# Side-chain swaps in a minibinder against a Gilvimarinus tetratricopeptide repeat protein

Target, a tetratricopeptide repeat protein from Gilvimarinus (possibly one domain of it): MNRTLLFLIFFTLVSCSQDSDHERASKLLFGSSNPDDHSEGFSVLYKEYENGSAYSAGKIGWAYQKGLSVEANLSKALELYHFAARKGMTYWQYMLAHAYEMGYLGLEKSSEQRDYWLNYKSKVHIDIYECWVEYYYSKGFYPENPEMEKLYREKCKNS

Starting minibinder, 67 residues: MSKKEKKARKRIKKLFKRLFKSGKMPPAGMDIFDKLDDAADIAEDDPDLAMEALDEIEKELEELEKQ

Computed backbone of the complex, before any changes:
Amino acid sequence: MNRTLLFLIFFTLVSCSQDSDHERASKLLFGSSNPDDHSEGFSVLYKEYENGSAYSAGKIGWAYQKGLSVEANLSKALELYHFAARKGMTYWQYMLAHAYEMGYLGLEKSSEQRDYWLNYKSKVHIDIYECWVEYYYSKGFYPENPEMEKLYREKCKNS
Amino acid sequence: MSKKEKKARKRIKKLFKRLFKSGKMPPAGMDIFDKLDDAADIAEDDPDLAMEALDEIEKELEELEKQ
């Protein structure tokens, strides 16, 4: 094997190792069934959140909601979801908006809070809210509600 | 809104729906969602830049769909 091929193999391995710690940690936390992987992924993402990362905050909120690597704690999950939403993360803004509409996750029902999070960004935004509400149901963010999931699936098709 | 911005936003909506239909779990799908959301912000001020970003995001989505 010549030196040029060895260099290319080494360069490829180095390039693969340049994946962000965030992406690897996310795969460990959400893409594995191994509790040790959950702990490793959570540790990395939590450190990022402590350093101010909005991208990590909502993900560790999910870990608290589901008890991945930590004892389940809905209050802590909600704190992290609100942090991510305040930082401008549309994913968590839409998740919270419907949770407030329905009174999920221990929230008091509030149409005012639903509207606040739906309109947090400018009025000119991508109108995909209904599709994401269906998604949140399908991924277990909310209590099971097949009728509501079906309703939002139909709303998404018509959006 | 400008014609270019409308075009970029229509493409972004299509890519969101494509991502949603992929059924991918939150870590990979969430990251692409965040990039699409950023592209929508860019489209407000610079639709041509948003379209360039969308080319790259679409490549990432194609790779995700193969997994």

At the start, the binder's first helix lay against target Ile126, Ile128, Trp132 and Tyr135. Its second helix covered target Met89, Thr90, Tyr91 and Trp92, and formed salt bridges with target Lys59 and Lys121. All structures and effects here come from a prediction model, not measurement, and real binding may differ.

Each mutant carried one swap and was compared with the reference, meaning the best design up to that point. A swap was carried forward only where stated.

## 1. Met30Ile

Met30Ile was predicted to leave binding about the same. In the binder's second helix, isoleucine touched target Lys59, Tyr91 and Trp92, just as methionine had. One hydrophobic side chain apparently stood in for the other, and the starting design remained the reference.

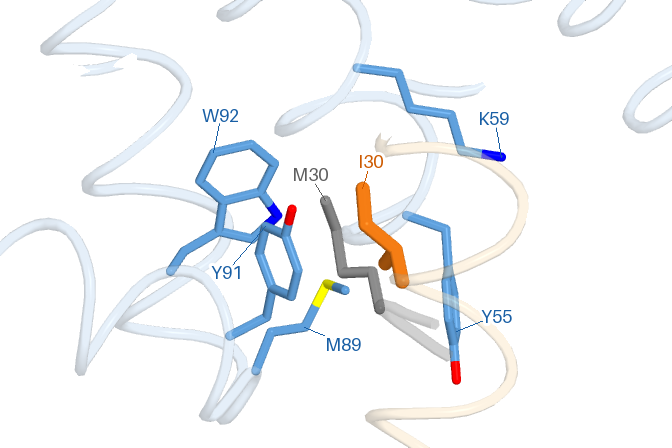
Met30Ile near target Lys59, Tyr91 and Trp92, with the old side chain in gray, the new one in orange and target residues in blue. These views use one predicted model apiece and draw its polar contacts as dashes; the discussion ignores those that don't recur across predictions.

## 2. Phe20Ile

Phe20Ile was expected neither to help nor to hurt. This first-helix position kept its contacts with target Cys131, Trp132 and Tyr135 but no longer reached Glu134. Elsewhere, binder Pro26 met target Trp62, while binder Lys17 lost a hydrogen bond to the backbone of target Ser159. A smaller nonpolar group seemed to cover the patch adequately.

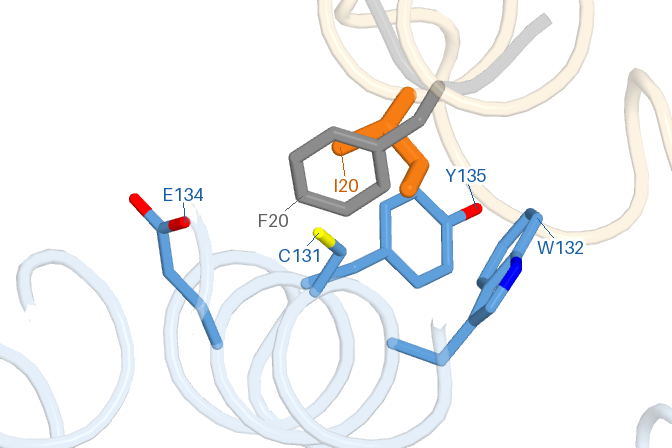
Phe20Ile beside target Cys131, Trp132, Glu134 and Tyr135.

## 3. Phe20Tyr

The Phe20Tyr mutant was predicted to bind far better and became the reference. Tyrosine kept the ring's contacts with target Cys131, Trp132 and Tyr135, reached Cys156, and hydrogen-bonded to Glu134, which phenylalanine had only touched. Binder Asp38 also gained a hydrogen bond to target Tyr55. The hydroxyl probably suited a hydrophobic patch with an acidic edge, offering something neither phenylalanine nor isoleucine could.

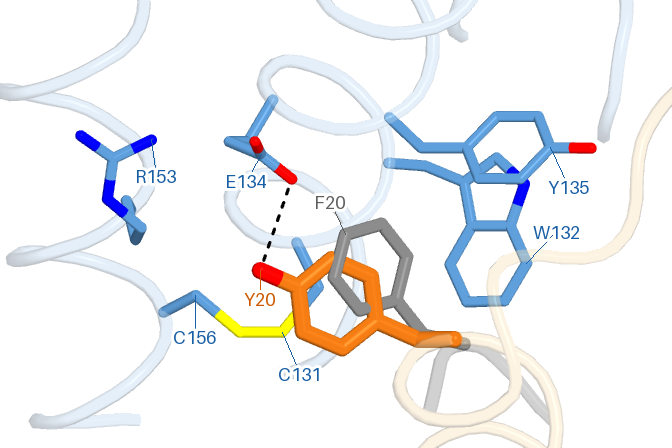
Phe20Tyr with target Cys131, Trp132, Glu134, Tyr135 and Cys156.

## 4. Ala28Phe

Ala28Phe was expected to reduce affinity. Alanine, in the loop after the binder's first helix, had no stable contact with the target. The new ring reached target Phe30, but neighboring binder Pro27 lost its contact with target Ser26. The added bulk may have disturbed the seating of the loop.

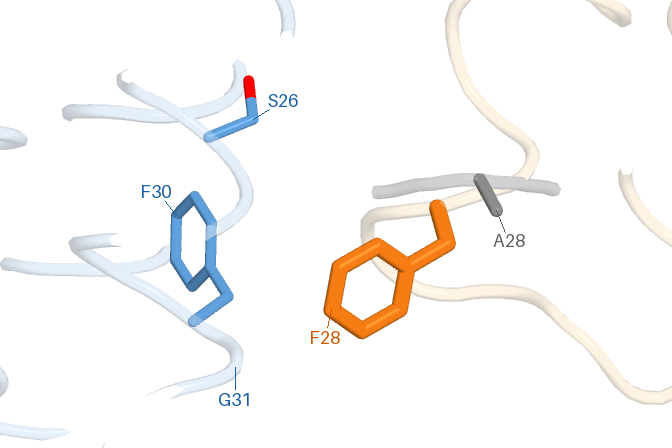
Ala28Phe near target Ser26, Phe30 and Gly31.

## 5. Asp46Ile

The Asp46Ile mutant was predicted to bind worse. In the reference, this aspartate in the loop after the second helix formed a salt bridge with target Arg3, whereas isoleucine found no lasting partner. The first helix gained contacts with target Ile126, but these apparently did not make up for losing the charge pair and the bond from binder Asp38 to target Tyr55.

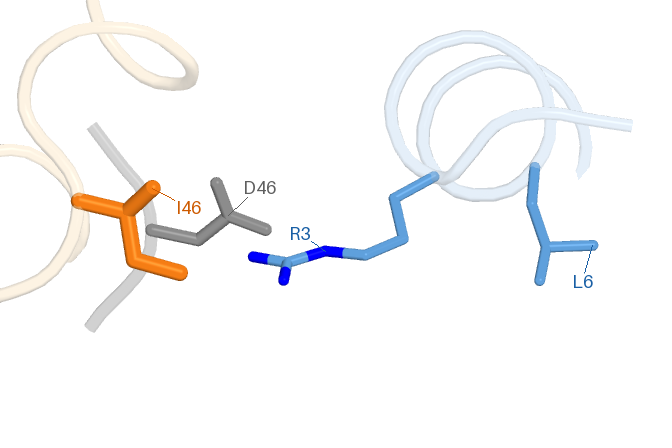
Asp46Ile with target Arg3 and Leu6.

## 6. Phe16Gln

Phe16Gln was expected to hurt considerably. The first-helix phenylalanine had rested against target His125, and glutamine lay against Ile126 and Ile128 instead. In the binder's loop, Gly23 lost its backbone hydrogen bond to target Lys139, and Pro26 parted from target Phe141. A polar amide was probably a poor substitute for a ring in these largely nonpolar surroundings.

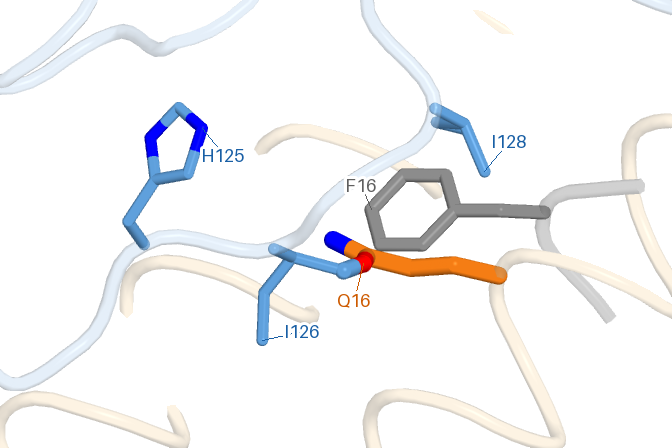
Phe16Gln beside target His125, Ile126 and Ile128.

## 7. Phe33Ile

A large reduction in affinity was expected for Phe33Ile. From the second helix, phenylalanine had spanned target Thr90, Tyr91, Tyr94 and Trp132, while isoleucine reached only Tyr91 and Trp132. Binder Asp41 gained a salt bridge with target Lys123, to no net benefit. Hydrophobicity alone seemed insufficient in this aromatic pocket, which probably needed a broad, flat ring to fill it.

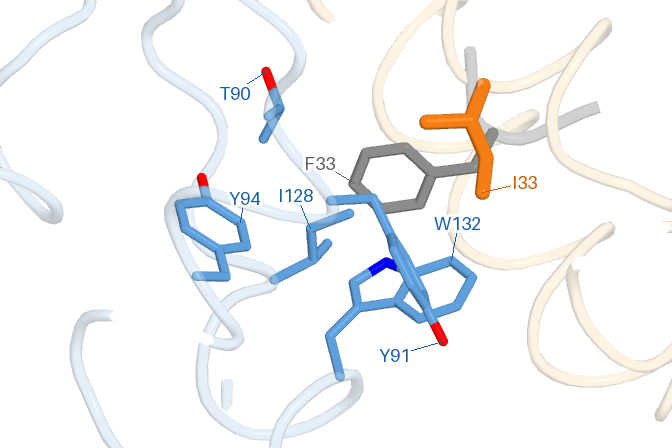
Phe33Ile among target Thr90, Tyr91, Tyr94, Ile128 and Trp132.

## 8. Lys35Leu

The Lys35Leu mutant was predicted to bind much worse. The second-helix lysine had extended to target Val14 and Gln18, while leucine touched Leu13 instead. Binder Leu49 also lost target Phe10, and binder Asp38 its hydrogen bond to target Tyr55. Lysine's long aliphatic stem and polar tip may have suited this mixed surface better than a branched nonpolar group.

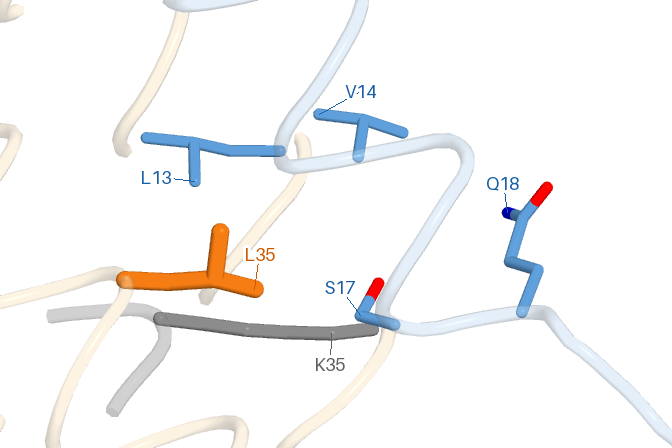
Lys35Leu near target Leu13, Val14, Ser17 and Gln18.

## 9. Arg9Phe

Arg9Phe was expected to hurt severely. The first-helix arginine had lain against target Val124, but the mutant could not be placed on the target with any confidence, so its contacts offered no explanation. Replacing a charged, flexible side chain with a hydrophobic ring might have upset the helix or its docking.

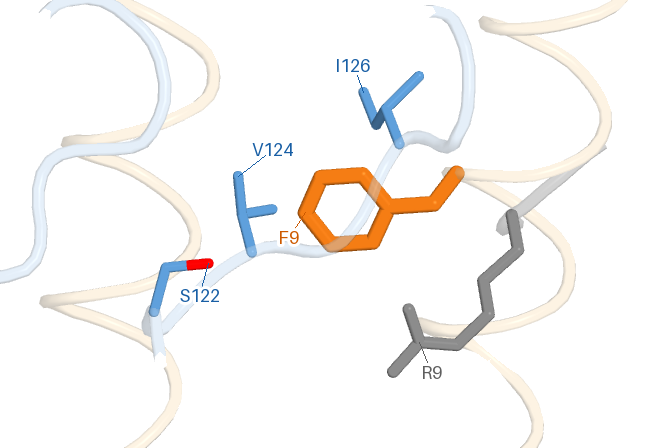
Arg9Phe with target Ser122, Val124 and Ile126.

## 10. Asp37Val

Asp37Val was expected to enhance affinity, and the mutant became the reference, now carrying Tyr20 and Val37. The second-helix aspartate had hydrogen-bonded to target Thr90 and His125 and formed a salt bridge with Lys121. Valine simply rested against Thr90.

The binder also shifted. Its Met25 met target Tyr91 and Tyr135, and its Pro27 met target Trp62, while the first helix gave up contacts with target Val124, His125 and Trp132. Burying a carboxylate costs it its bound water, so the polar bonds may have been worth less than the new nonpolar packing.

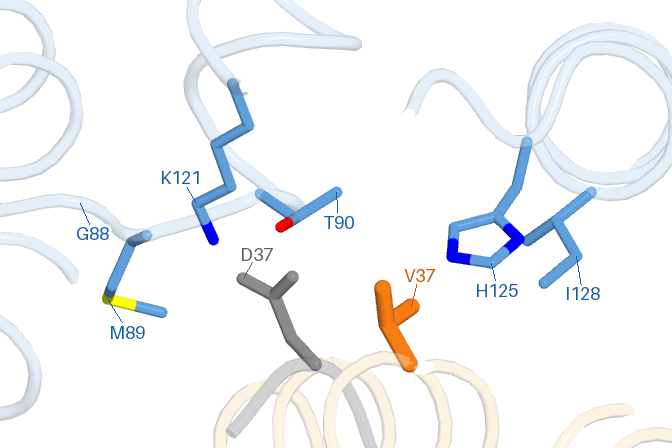
Asp37Val beside target Thr90, Lys121, His125 and Ile128.

## 11. Asp38Asn

No clear change in affinity was predicted for Asp38Asn. In the shifted reference, this second-helix aspartate lay against target Ile9, whereas asparagine only grazed Leu13 and Lys121. The binder's third helix lost contacts with target Phe7 and Val14. The negative charge appeared dispensable when a polar group of similar size took its place.

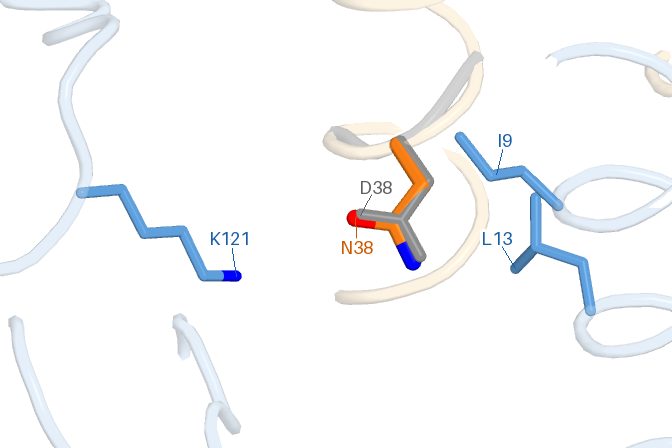
Asp38Asn near target Ile9, Leu13 and Lys121.

## 12. Asp38Leu

The Asp38Leu mutant was predicted to bind far worse. Leucine kept the contact with target Ile9 and added Leu13, a seemingly good hydrophobic match, and the first helix regained target Trp132. However, binder Ile42 and Leu49 lost target Leu6 and Phe10, respectively, and binder Glu44 lost its salt bridge with target Lys123. Since asparagine had been tolerated, leucine's bulk or lack of polarity, more than the missing charge, probably displaced these neighbors.

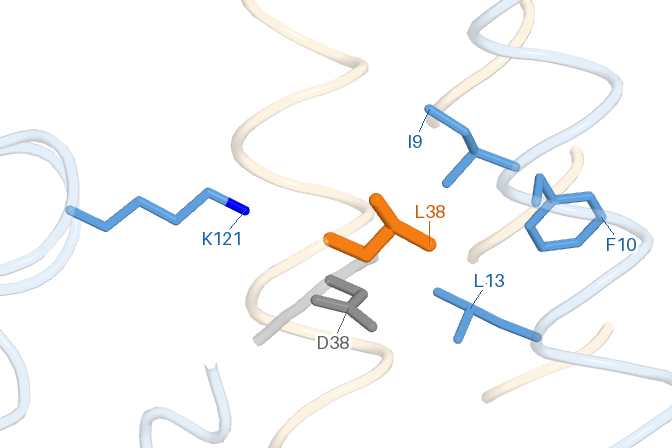
Asp38Leu with target Ile9, Phe10, Leu13 and Lys121.

## 13. Asp34Ser

Asp34Ser was expected to make little difference to affinity. Like the second-helix aspartate, serine touched target Met89 and hydrogen-bonded to the backbone of Thr90 and Tyr91, though it packed less against Thr90. Binder Asp38 also gained a salt bridge with target Lys121. A short hydrogen-bonding side chain seemed sufficient here, charged or not.

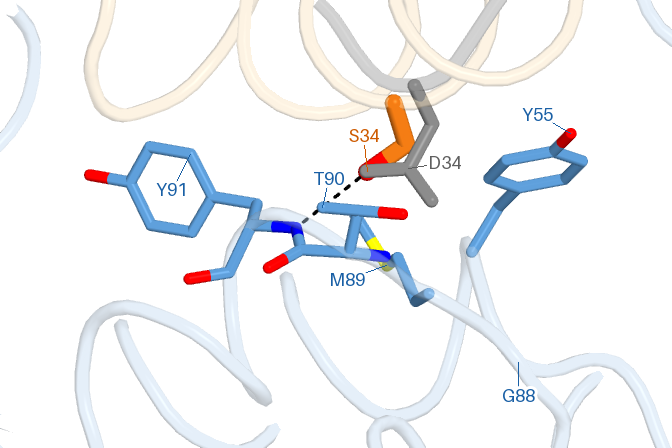
Asp34Ser beside target Met89, Thr90 and Tyr91.

## 14. Pro26Ile

Pro26Ile was expected to reduce affinity sharply. The loop proline had sat against target Trp62 and Phe141. Isoleucine kept both and added Tyr91, Tyr135 and Tyr136, while binder Met25 lost target Tyr91. The wider contact did not explain the outcome. Proline restricts the backbone, and its rigidity may have held the loop in shape.

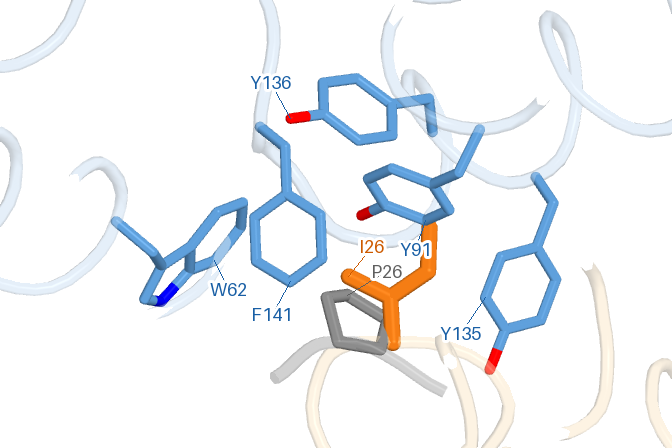
Pro26Ile among target Trp62, Tyr91, Tyr135, Tyr136 and Phe141.

## 15. Asp34Glu

The Asp34Glu mutant was predicted to bind worse. Glutamate preserved aspartate's hydrogen bonds to the backbone of target Thr90 and Tyr91, and added a contact with Tyr55 and a salt bridge with Lys121. These contacts gave no obvious reason for the decline. Given that serine was tolerated, the longer, more flexible side chain may have been harder to fit against the target backbone.

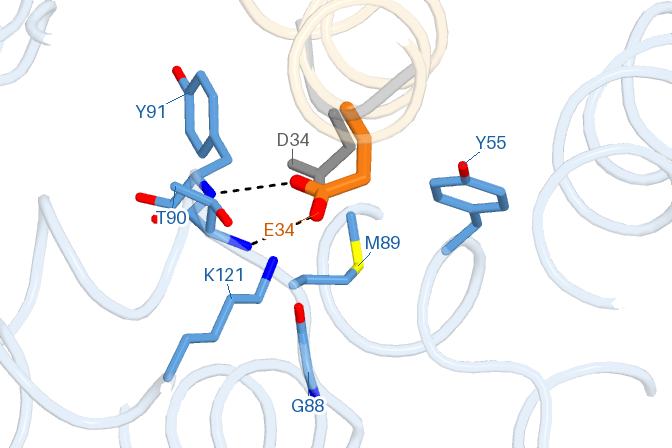
Asp34Glu with target Tyr55, Met89, Thr90, Tyr91 and Lys121.

## 16. Phe33Arg

Much weaker binding was predicted for Phe33Arg. Phenylalanine had filled the pocket formed by target Thr90, Tyr91, Tyr94, Ile128 and Trp132. The mutant docked differently, with arginine forming a salt bridge to target Glu134 and touching Tyr135. The pocket probably could not accept a buried charge, and together with the isoleucine mutant this pointed to the ring as an anchor.

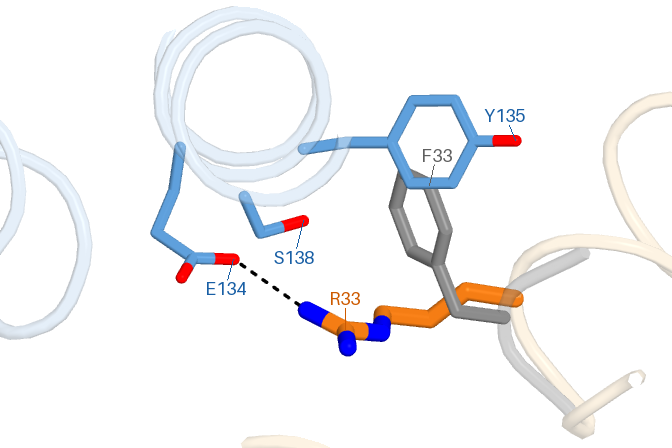
Phe33Arg near target Glu134, Tyr135 and Ser138, with the old binder laid onto the new pose.

## 17. Glu56Lys

Glu56Lys was predicted to bind about as well as the reference. The third-helix glutamate had touched target Val14, and lysine made no persistent contact. Binder Asp38 and Ile42 also lost target Ile9, and binder Asp45 lost target Leu6. Tolerance of a charge reversal suggested that position 56 was peripheral.

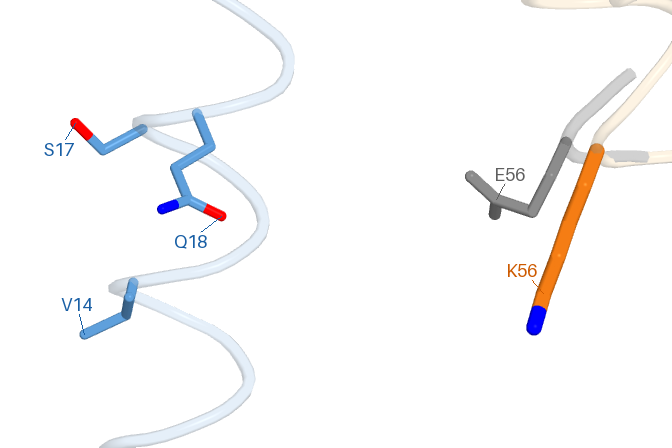
Glu56Lys beside target Val14, Ser17 and Gln18.

## 18. Lys35Val

Lys35Val was expected to hurt substantially. In the current reference, lysine touched target Leu13 and Tyr55, but valine reached only Leu13. The binder shifted, regaining first-helix contacts while its Met25 and Pro27 lost those made after Asp37Val. As with leucine, a branched nonpolar group apparently could not replace lysine's reach and polar tip.

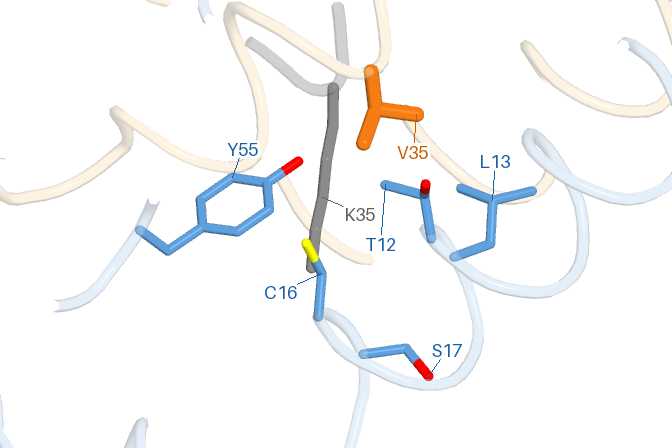
Lys35Val near target Leu13, Cys16, Ser17 and Tyr55.

## 19. Met30Ile

Made on the reference carrying Tyr20 and Val37, Met30Ile was predicted to bind better and was kept. Isoleucine retained methionine's contacts with target Tyr91 and Trp92 but left Lys59, which also lost its salt bridge with binder Asp31. Binder Tyr20 regained target Cys131, and the backbones of binder Gly23 and Met25 hydrogen-bonded to target Lys139 and Tyr135, respectively.

The compact side chain may have let the loop settle closer. Because the same swap had been neutral in the starting design, its value seemed to depend on one or both of the swaps kept since.

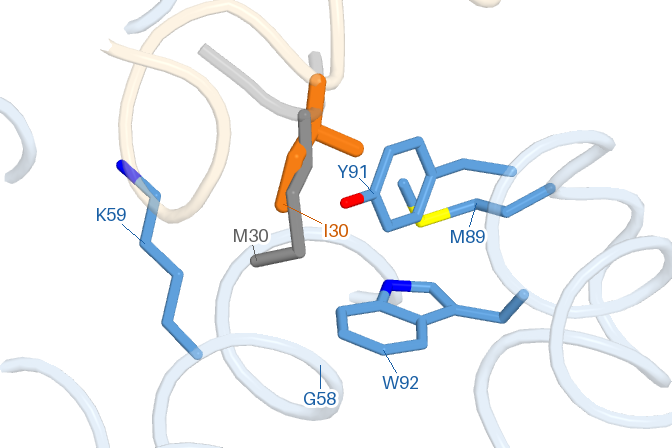
Met30Ile with target Lys59, Met89, Tyr91 and Trp92.

## The final design

The best design overall combined Phe20Tyr, Asp37Val and Met30Ile. It was predicted to bind far better than the starting minibinder, and its interface was modelled with confidence.

Final sequence: MSKKEKKARKRIKKLFKRLYKSGKMPPAGIDIFDKLVDAADIAEDDPDLAMEALDEIEKELEELEKQ

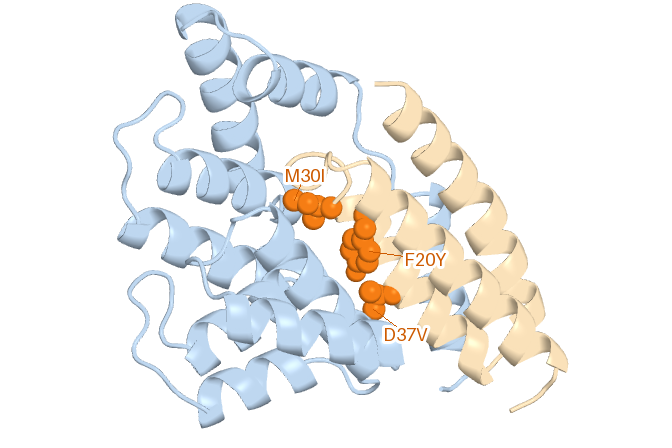
The whole final complex, with the target in pale blue, the binder in pale orange and the side chains that differ from the start as orange spheres.

## What the predictions favored for this target

The predictions favored a nonpolar core on the target's aromatic surface. Binder position 33 needed its phenylalanine among target Tyr91, Tyr94, Ile128 and Trp132, and position 16 did better with a ring than an amide beside target Ile128. Tyrosine was preferred at 20, against target Cys131 and Tyr135, although its hydrogen bond to Glu134 did not persist in the final model. Proline was favored at 26, by target Trp62 and Phe141. Compact hydrophobic groups suited position 37, on target Thr90, and, once Tyr20 and Val37 were present, position 30, on target Tyr91 and Trp92.

Around this core, the predictions favored polar residues. Position 34 suited a short side chain, aspartate or serine, bonding to the backbone of target Thr90 and Tyr91, and position 38 accepted aspartate or asparagine. Binder Lys35 was best retained by target Leu13, as was binder Asp46 opposite target Arg3. Binder Ile42, Leu49, Ala53 and Ile57 covered the target's N-terminal helix, but were never varied.

The swaps to avoid were the hydrophobic replacements tried at 9, 35, 38 and 46, added bulk at 28, a longer acid at 34, and loss of the rings at 16, 26 and 33. Extra contacts alone were a poor guide, since several mutants gained them at the swapped position and were still predicted to bind worse.